User: The target is Starvation-inducible DNA-binding protein.

Target sequence: MSNTNNTTNQIGLEKADMSEVIAKLNSLLSSYHMFYINVRGYHWNVKGEHFFTLHPKFEELYTALQLQIDEIAERILTLGGTPLHAYSDFAQHTSISEDKNVKDGTTCVNGVVSGLQALIAEQRQVSALAVESDDQGTADLVDAYVQEQEKLIWMYNAFLG

Starting minibinder: MLSSRSERRLRRAERRRQYRELNAEFNALFDELYANRHKYSMAEANRRARELAREYARKFRAI

Co-folded model of the target and the binder:
């Protein structure tokens, strides 16, 4: 049962535990921003026979990522943290590498699949820590993202043929 | 009667509508296949997913 003394935050979670959860969410937030801009790049630059298929799919993806970024930032605030909000901090804490000058449809799709795999792995770590810390709200949030992103991996692999 | 510029705008709007409809159609069929994927072997589920993707890639190109 949560305690409203100095040891718990506004939603009754132990502040000491939330420090580590917040750090992991800020790393995840950083990875989401890097992946977001990579997918925007794929959307802008993709060429060739796959353009008409992939162009709208990349738009759907980065639109979903934008909403998820906001949800992650809001969760950090709810836990008593401060969301990272500088490009240099995102670059420092991301698990996803920049993917520059990609125009080939197959290469774009491989980049999307790799990025989704990185997010899924990172989110499983967040979920495990959140569960250990009695933070079911954070676990539920990222587990929902994992489920959707597993489906997306299957879809993008289907376009590879 | 529409001007030449207005005709081009209408054609672009129609193509956007066709893309949205075709994309929604694909998403619905893919979601159904994904929800039912365990009813097939992994190889068969993957084959069905690839066939659906190829069918819709052809339809997208035809717009």
């Amino acid at each position: 049962m949560s305690n409203t003394n100095n040891t718990t935050n506004q939603i009754g979670l132990e502040k000491a535990d939330m420090s580590e959860v917040i750090a992991k969410l800020n790393s995840l937030l950083s990875s989401y921003h890097m992946f977001y801009i990579n997918v925007r790049g794929y959307h802008w630059n993709v060429k060739g026979e796959h353009f008409f298929t992939l162009h709208p799919k990349f738009e759907e993806l980065y639109t979903a990522l934008q909403l998820q970024i906001d949800e992650i930032a809001e969760r950090i605030l709810t836990l008593g943290g401060t969301p990272l909000h500088a490009y240099s901090d995102f670059a420092q804490h991301t698990s996803i590498s920049e993917d520059k000058n990609v125009k080939d449809g197959t290469t774009c799709v491989n980049g999307v699949v790799s990025g989704l795999q990185a997010l899924i792995a990172e989110q499983r770590q967040v979920s495990a820590l959140a569960v250990e810390s009695d933070d079911q709200g954070t676990a539920d949030l990222v587990d929902a993202y994992v489920q959707e992103q597993e489906k997306l991996i299957w879809m993008y692999n289907a376009f590879l043929g | 009667m529409l001007s030449s510029r207005s005709e081009r705008r209408l054609r672009r709007a129609e193509r956007r509508r066709q893309y949205r409809e075709l994309n929604a159609e694909f998403n619905a069929l893919f979601d159904e296949l994904y929800a039912n994927r365990h009813k097939y072997s992994m190889a068969e589920a993957n084959r069905r997913a690839r066939e659906l993707a190829r069918e819709y890639a052809r339809k997208f190109r035809a717009i």

All structures and binding outcomes here are predictions, with no affinity measurements behind them.

What happens when the binder takes F30A, R50A and F60H?

Reply: Predicted affinity decreases sharply. In the starting design, our baseline, F30 on helix 1 lies against target W154 and M155. On helix 2, R50 meets target G161, and F60 covers target F52 and T53. The candidate has no reliable bound structure. Losing hydrophobic surface is a plausible cause, but the mutations cannot be judged separately.

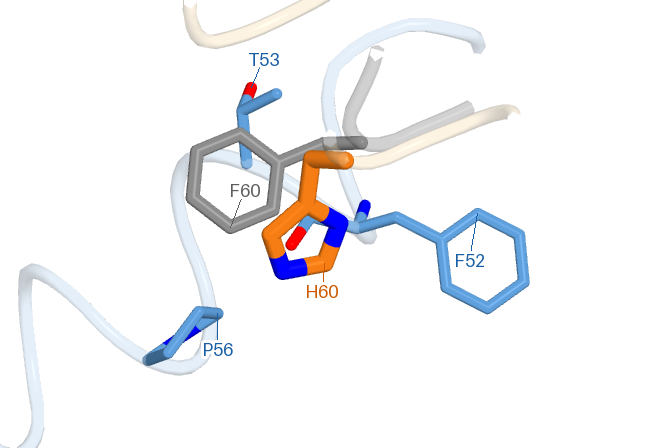
Binder F60H near target F52, T53 and P56, with the old side chain gray, the new one orange and target residues blue. Dashes in these pictures mark polar contacts in a single prediction; the text counts only contacts that most of the models share.

User: How about N23S, F26V and N27D?

Reply: That set is predicted to be very damaging. On binder helix 1, N23 hydrogen-bonds to target K57, N27 bonds to target K57 and E60, and F26 rests against target K57, M155 and F159. The new placement is uncertain. Shorter side chains may miss their partners, and aspartate may repel target E60.

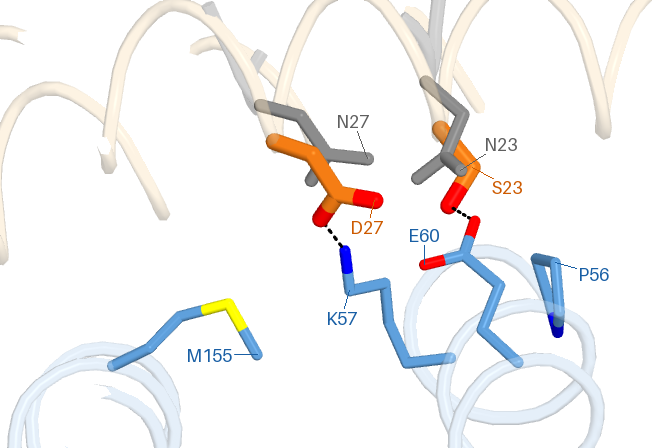
Binder N27D and N23S beside target P56, K57, E60 and M155.

User: What does Y56Q do alone?

Reply: Predicted affinity decreases. Binder Y56, on helix 2, has no consistent target contact in the baseline, and glutamine only grazes target T53, K57 and F159. Those contacts leave the loss unexplained.

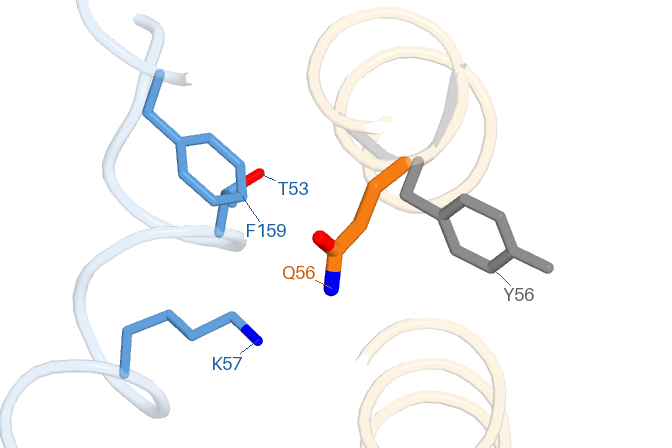
Binder Y56Q with target T53, K57 and F159.

User: And A49L with F60D?

Reply: The pair brings a large decrease in predicted affinity. Binder A49, on helix 2, sits against target W154, while F60 contacts target F52 and T53. The candidate cannot be placed with confidence. Leucine could crowd the tryptophan, and a charged aspartate is probably a poor partner for target F52, but neither effect is isolated.

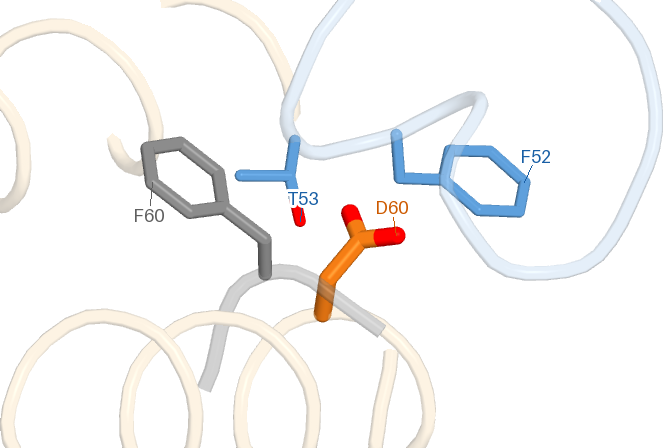
Binder F60D, overlaid on the baseline pose, near target F52 and T53.

User: What about Y19I and A53E?

Reply: Together they are predicted to be damaging. Binder Y19 on helix 1 touches target F52, and A53 on helix 2 nestles against target A158 and F159. No dependable pose emerges afterward. Glutamate may pay a price for shedding water in that nonpolar patch, though losing the tyrosine ring could also matter.

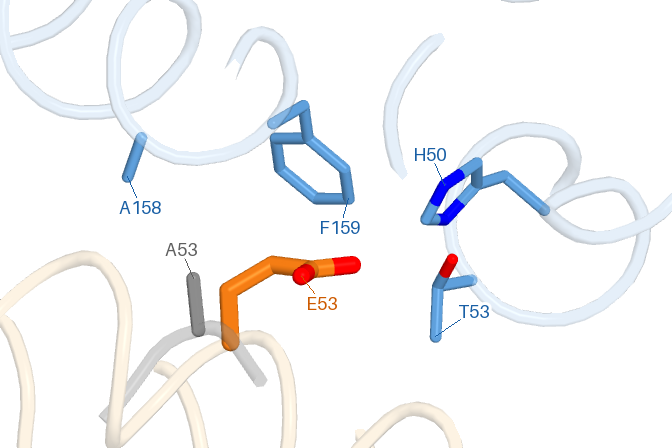
Binder A53E among target H50, T53, A158 and F159.

User: How does A45L fare?

Reply: On this baseline, predicted affinity decreases steeply. Binder A45, on helix 2, is one of several residues around target W154. Leucine offers more hydrophobic surface, but the candidate's binding geometry is unresolved, so the contacts do not show why it fares badly here.

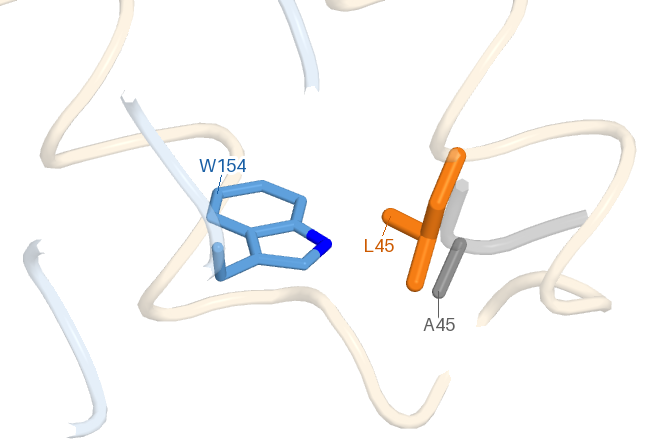
Binder A45L next to target W154.

User: What if F26L is the only mutation?

Reply: It is predicted to be highly damaging. The ring of binder F26 spans target K57, M155 and F159, and with leucine there is no trustworthy pose. Since leucine is also hydrophobic, the starting design seems to depend on the ring's reach or flat shape.

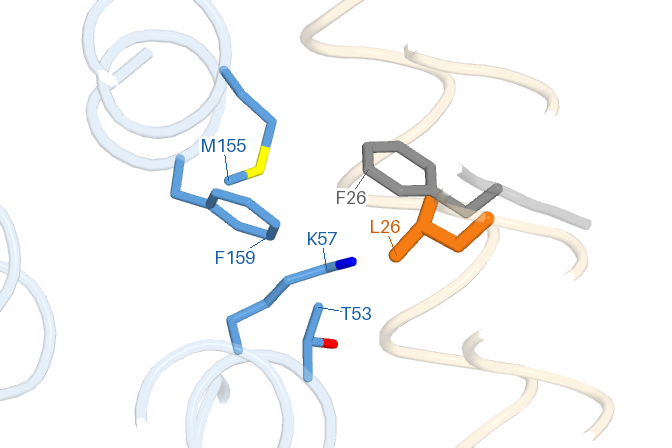
Binder F26L facing target T53, K57, M155 and F159.

User: And F60M?

Reply: Predicted affinity increases, and this candidate becomes the baseline. Where binder F60 meets target F52 and T53, methionine keeps only F52. Elsewhere, binder Y56 now settles against target T53 and K57, and binder F30 reaches target K151. A flexible, nonpolar side chain may keep target F52 covered while letting its neighbors fit more closely.

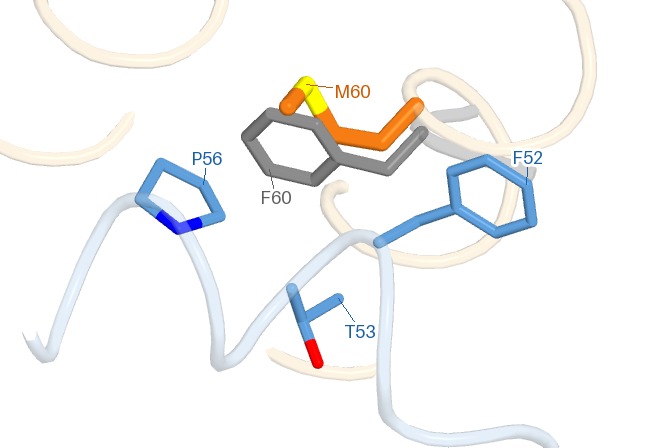
Binder F60M beside target F52, T53 and P56.

User: From there, what do Y34K, Y56L and M60I do?

Reply: They cause a large decrease in predicted affinity. In the baseline, binder Y34 on helix 1 leans on target K151 and W154, Y56 on target T53, K57 and F159, and M60 on target F52. The new contacts cannot be assigned reliably. Possible costs include the lost aromatic rings, a positive charge beside target K151, and isoleucine's stiffer, branched shape.

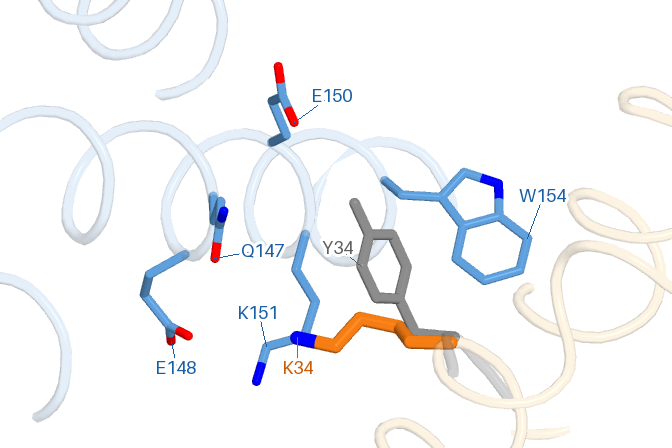
Binder Y34K, overlaid on the baseline pose, near target E150, K151 and W154.

User: What is the prediction for Y19E, A45V and Y56G?

Reply: The combination is predicted to be severely damaging. Binder Y19 only brushes target F52 in this baseline, A45 adjoins target W154, and Y56 covers target T53, K57 and F159. The candidate finds no convincing pose. Glycine removes that cover, and both glycine and valine favor helices less than alanine does, so helix 2 itself may suffer.

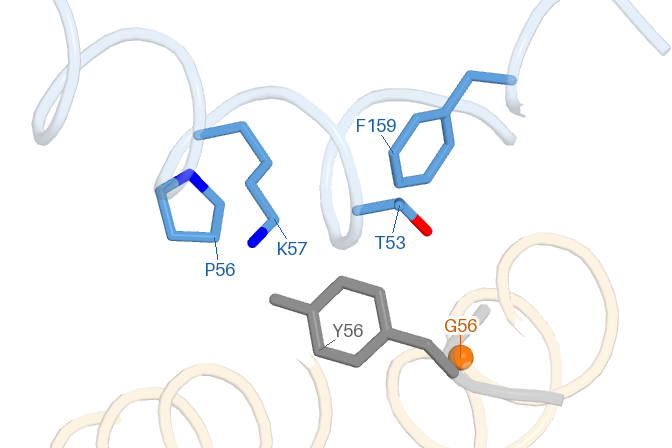
Binder Y56G with target T53, P56, K57 and F159.

User: How about Y56H with M60R?

Reply: Predicted affinity decreases greatly. Binder R60 hydrogen-bonds to the backbone of target F52 and lies along target F52, T53 and P56, where methionine meets only F52. Binder H56, however, loses target K57 and merely skims target T53 and F159. The extra contacts evidently do not ensure a gain; the lost tyrosine packing, the added charge or both may be responsible.

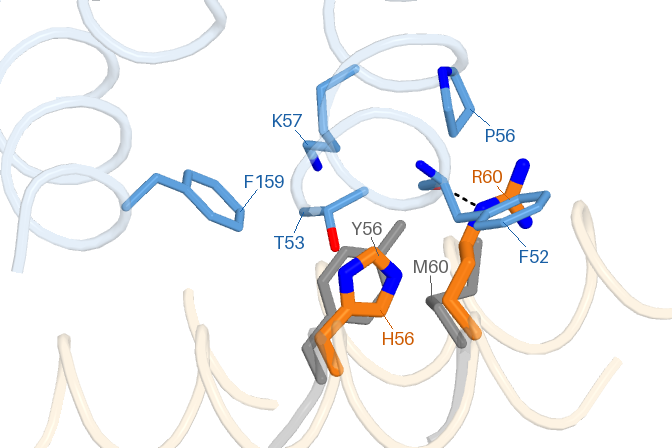
Binder Y56H and M60R against target F52, T53, P56, K57 and F159.

User: What comes of Y19R, Y34W and A57F?

Reply: This set is predicted to be advantageous, and all three enter the baseline. Binder R19 contacts target F52 more fully than the tyrosine does. Binder W34 keeps target K151 and W154 and adds E150. On helix 2, binder A57 hardly reaches target T53, whereas phenylalanine engages target H50, T53, L54 and F159. Binder M60 also picks up target T53, while Y56 lets go of target F159. The larger rings plausibly fill unused space, although no single mutation can take the credit.

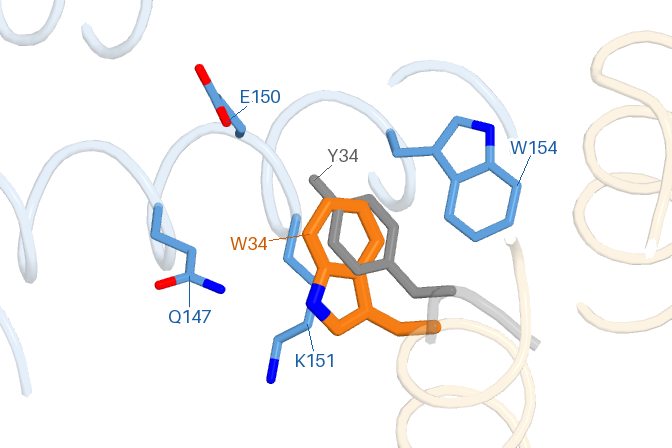
Binder Y34W beside target Q147, E150, K151 and W154.

User: And A45L together with R61D?

Reply: Predicted affinity increases, so both are carried forward. On helix 2, binder R61 forms a salt bridge with target E49; aspartate instead rests against target H50 and hydrogen-bonds to it. Binder L45 contacts target W154, as alanine does. Binder F30 and Y56 both gain target F159, while F26 loses target K57, M155 and F159. Because A45L alone is predicted to be very damaging in the starting design, its effect may depend on the surrounding mutations, or R61D may outweigh its cost.

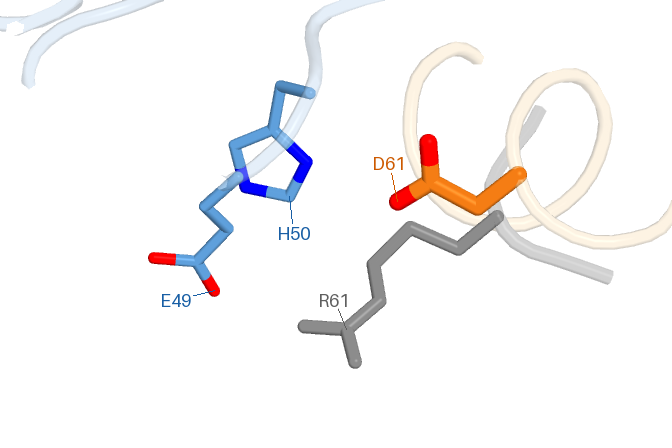
Binder R61D near target E49 and H50.

User: What does F30L do to this baseline?

Reply: It is predicted to be strongly damaging. Binder F30 bridges target W154, M155 and F159, and leucine retains only the first two. Binder W34 also loses target E150, Y56 loses target F159, and M60 loses target T53. Hydrogen bonds from binder N23 to target K57 and E60, and renewed contact between binder F26 and target K57, do not compensate. The ring probably helps seat the whole interface.

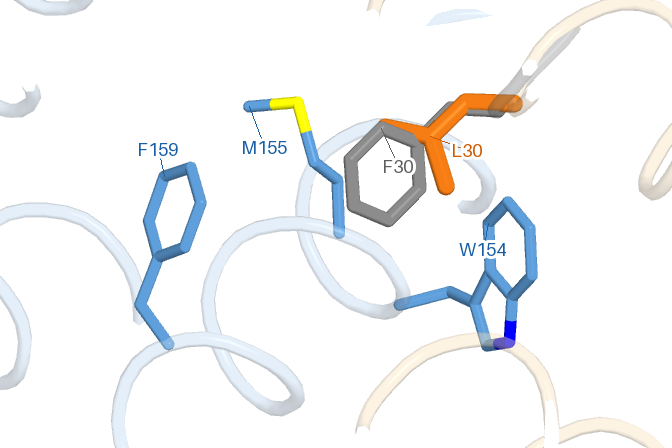
Binder F30L facing target W154, M155 and F159.

User: How does A49G compare?

Reply: It is predicted to be tolerated, with about the same affinity, and the baseline keeps alanine. Without the methyl group that meets target W154, glycine has only glancing contact with target W154 and A158. Binder N46 loses its hydrogen bond to target W154 while the backbone of binder L45 gains one, an exchange that may explain the even result.

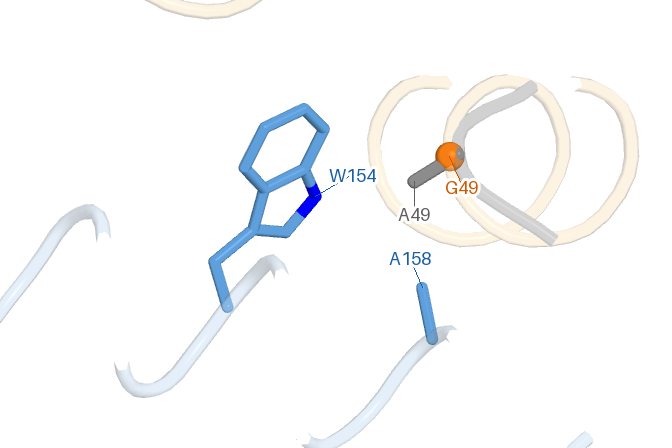
Binder A49G next to target W154 and A158.

User: What about N27R, W34I and A53W?

Reply: Predicted affinity decreases by a wide margin. Binder N27 hydrogen-bonds to target K57 and E60, W34 lies across target E150, K151 and W154, and A53 fits against target A158 and F159. How the candidate would dock is unclear. Arginine may repel target K57, isoleucine offers less surface, and tryptophan may overfill the alanine's space; any of these could contribute.

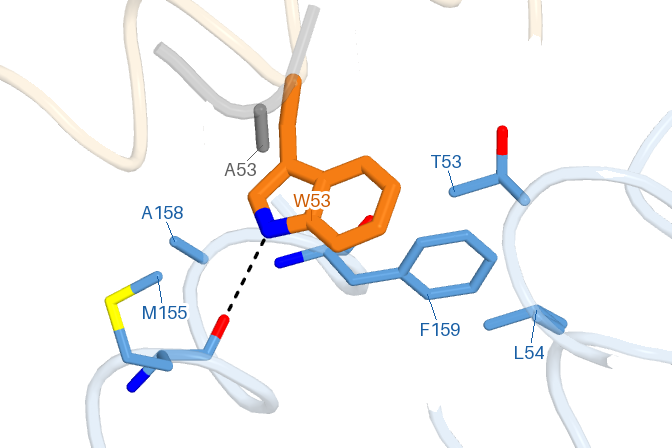
Binder A53W among target T53, L54, M155, A158 and F159.

User: Which design comes out best, and what does this target want from a binder?

Reply: The best carries Y19R, Y34W, A45L, A57F, F60M and R61D. Its interface is confidently modelled, and its predicted affinity is far above that of the start.

Final sequence: MLSSRSERRLRRAERRRQRRELNAEFNALFDELWANRHKYSMAELNRRARELAREYFRKMDAI

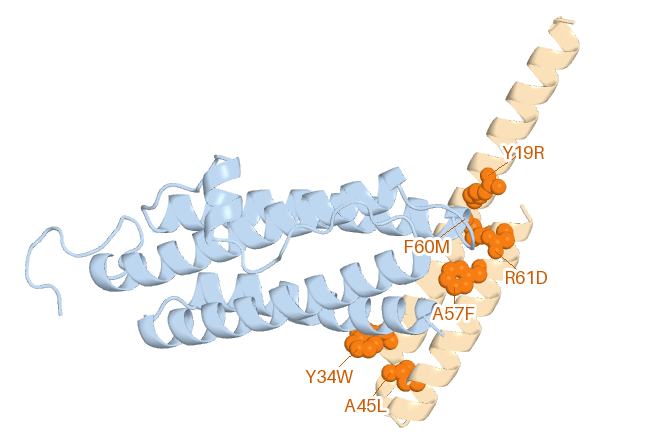
The final complex, with the target pale blue, the binder pale orange and side chains that differ from the start as orange spheres.

The predictions favor hydrophobic cover over target W154, M155 and F159. Phenylalanine at binder position 30 is central, with L33, W34, L45 and a small residue at 49 surrounding target W154, and A53 tucked against target A158 and F159. Around target F52 and T53, they favor aromatic binder residues at 56 and 57 and a flexible methionine at 60, with R19 alongside.

Polar contacts complete the modelled interface: binder N27 with target K57 and E60, binder D31 with target K151, binder N46 with target W154, and binder D61 with target H50.

The predictions argue against trading the binder's aromatic rings for smaller side chains at 30 and 56, and at 26 in the starting design. Bulk at 49, bulk or charge at 53, and charge at 27 or 60 also look unfavorable, though that evidence comes only from combined mutations. As A45L suggests, a mutation predicted to be damaging in one setting can still belong to a better design in another.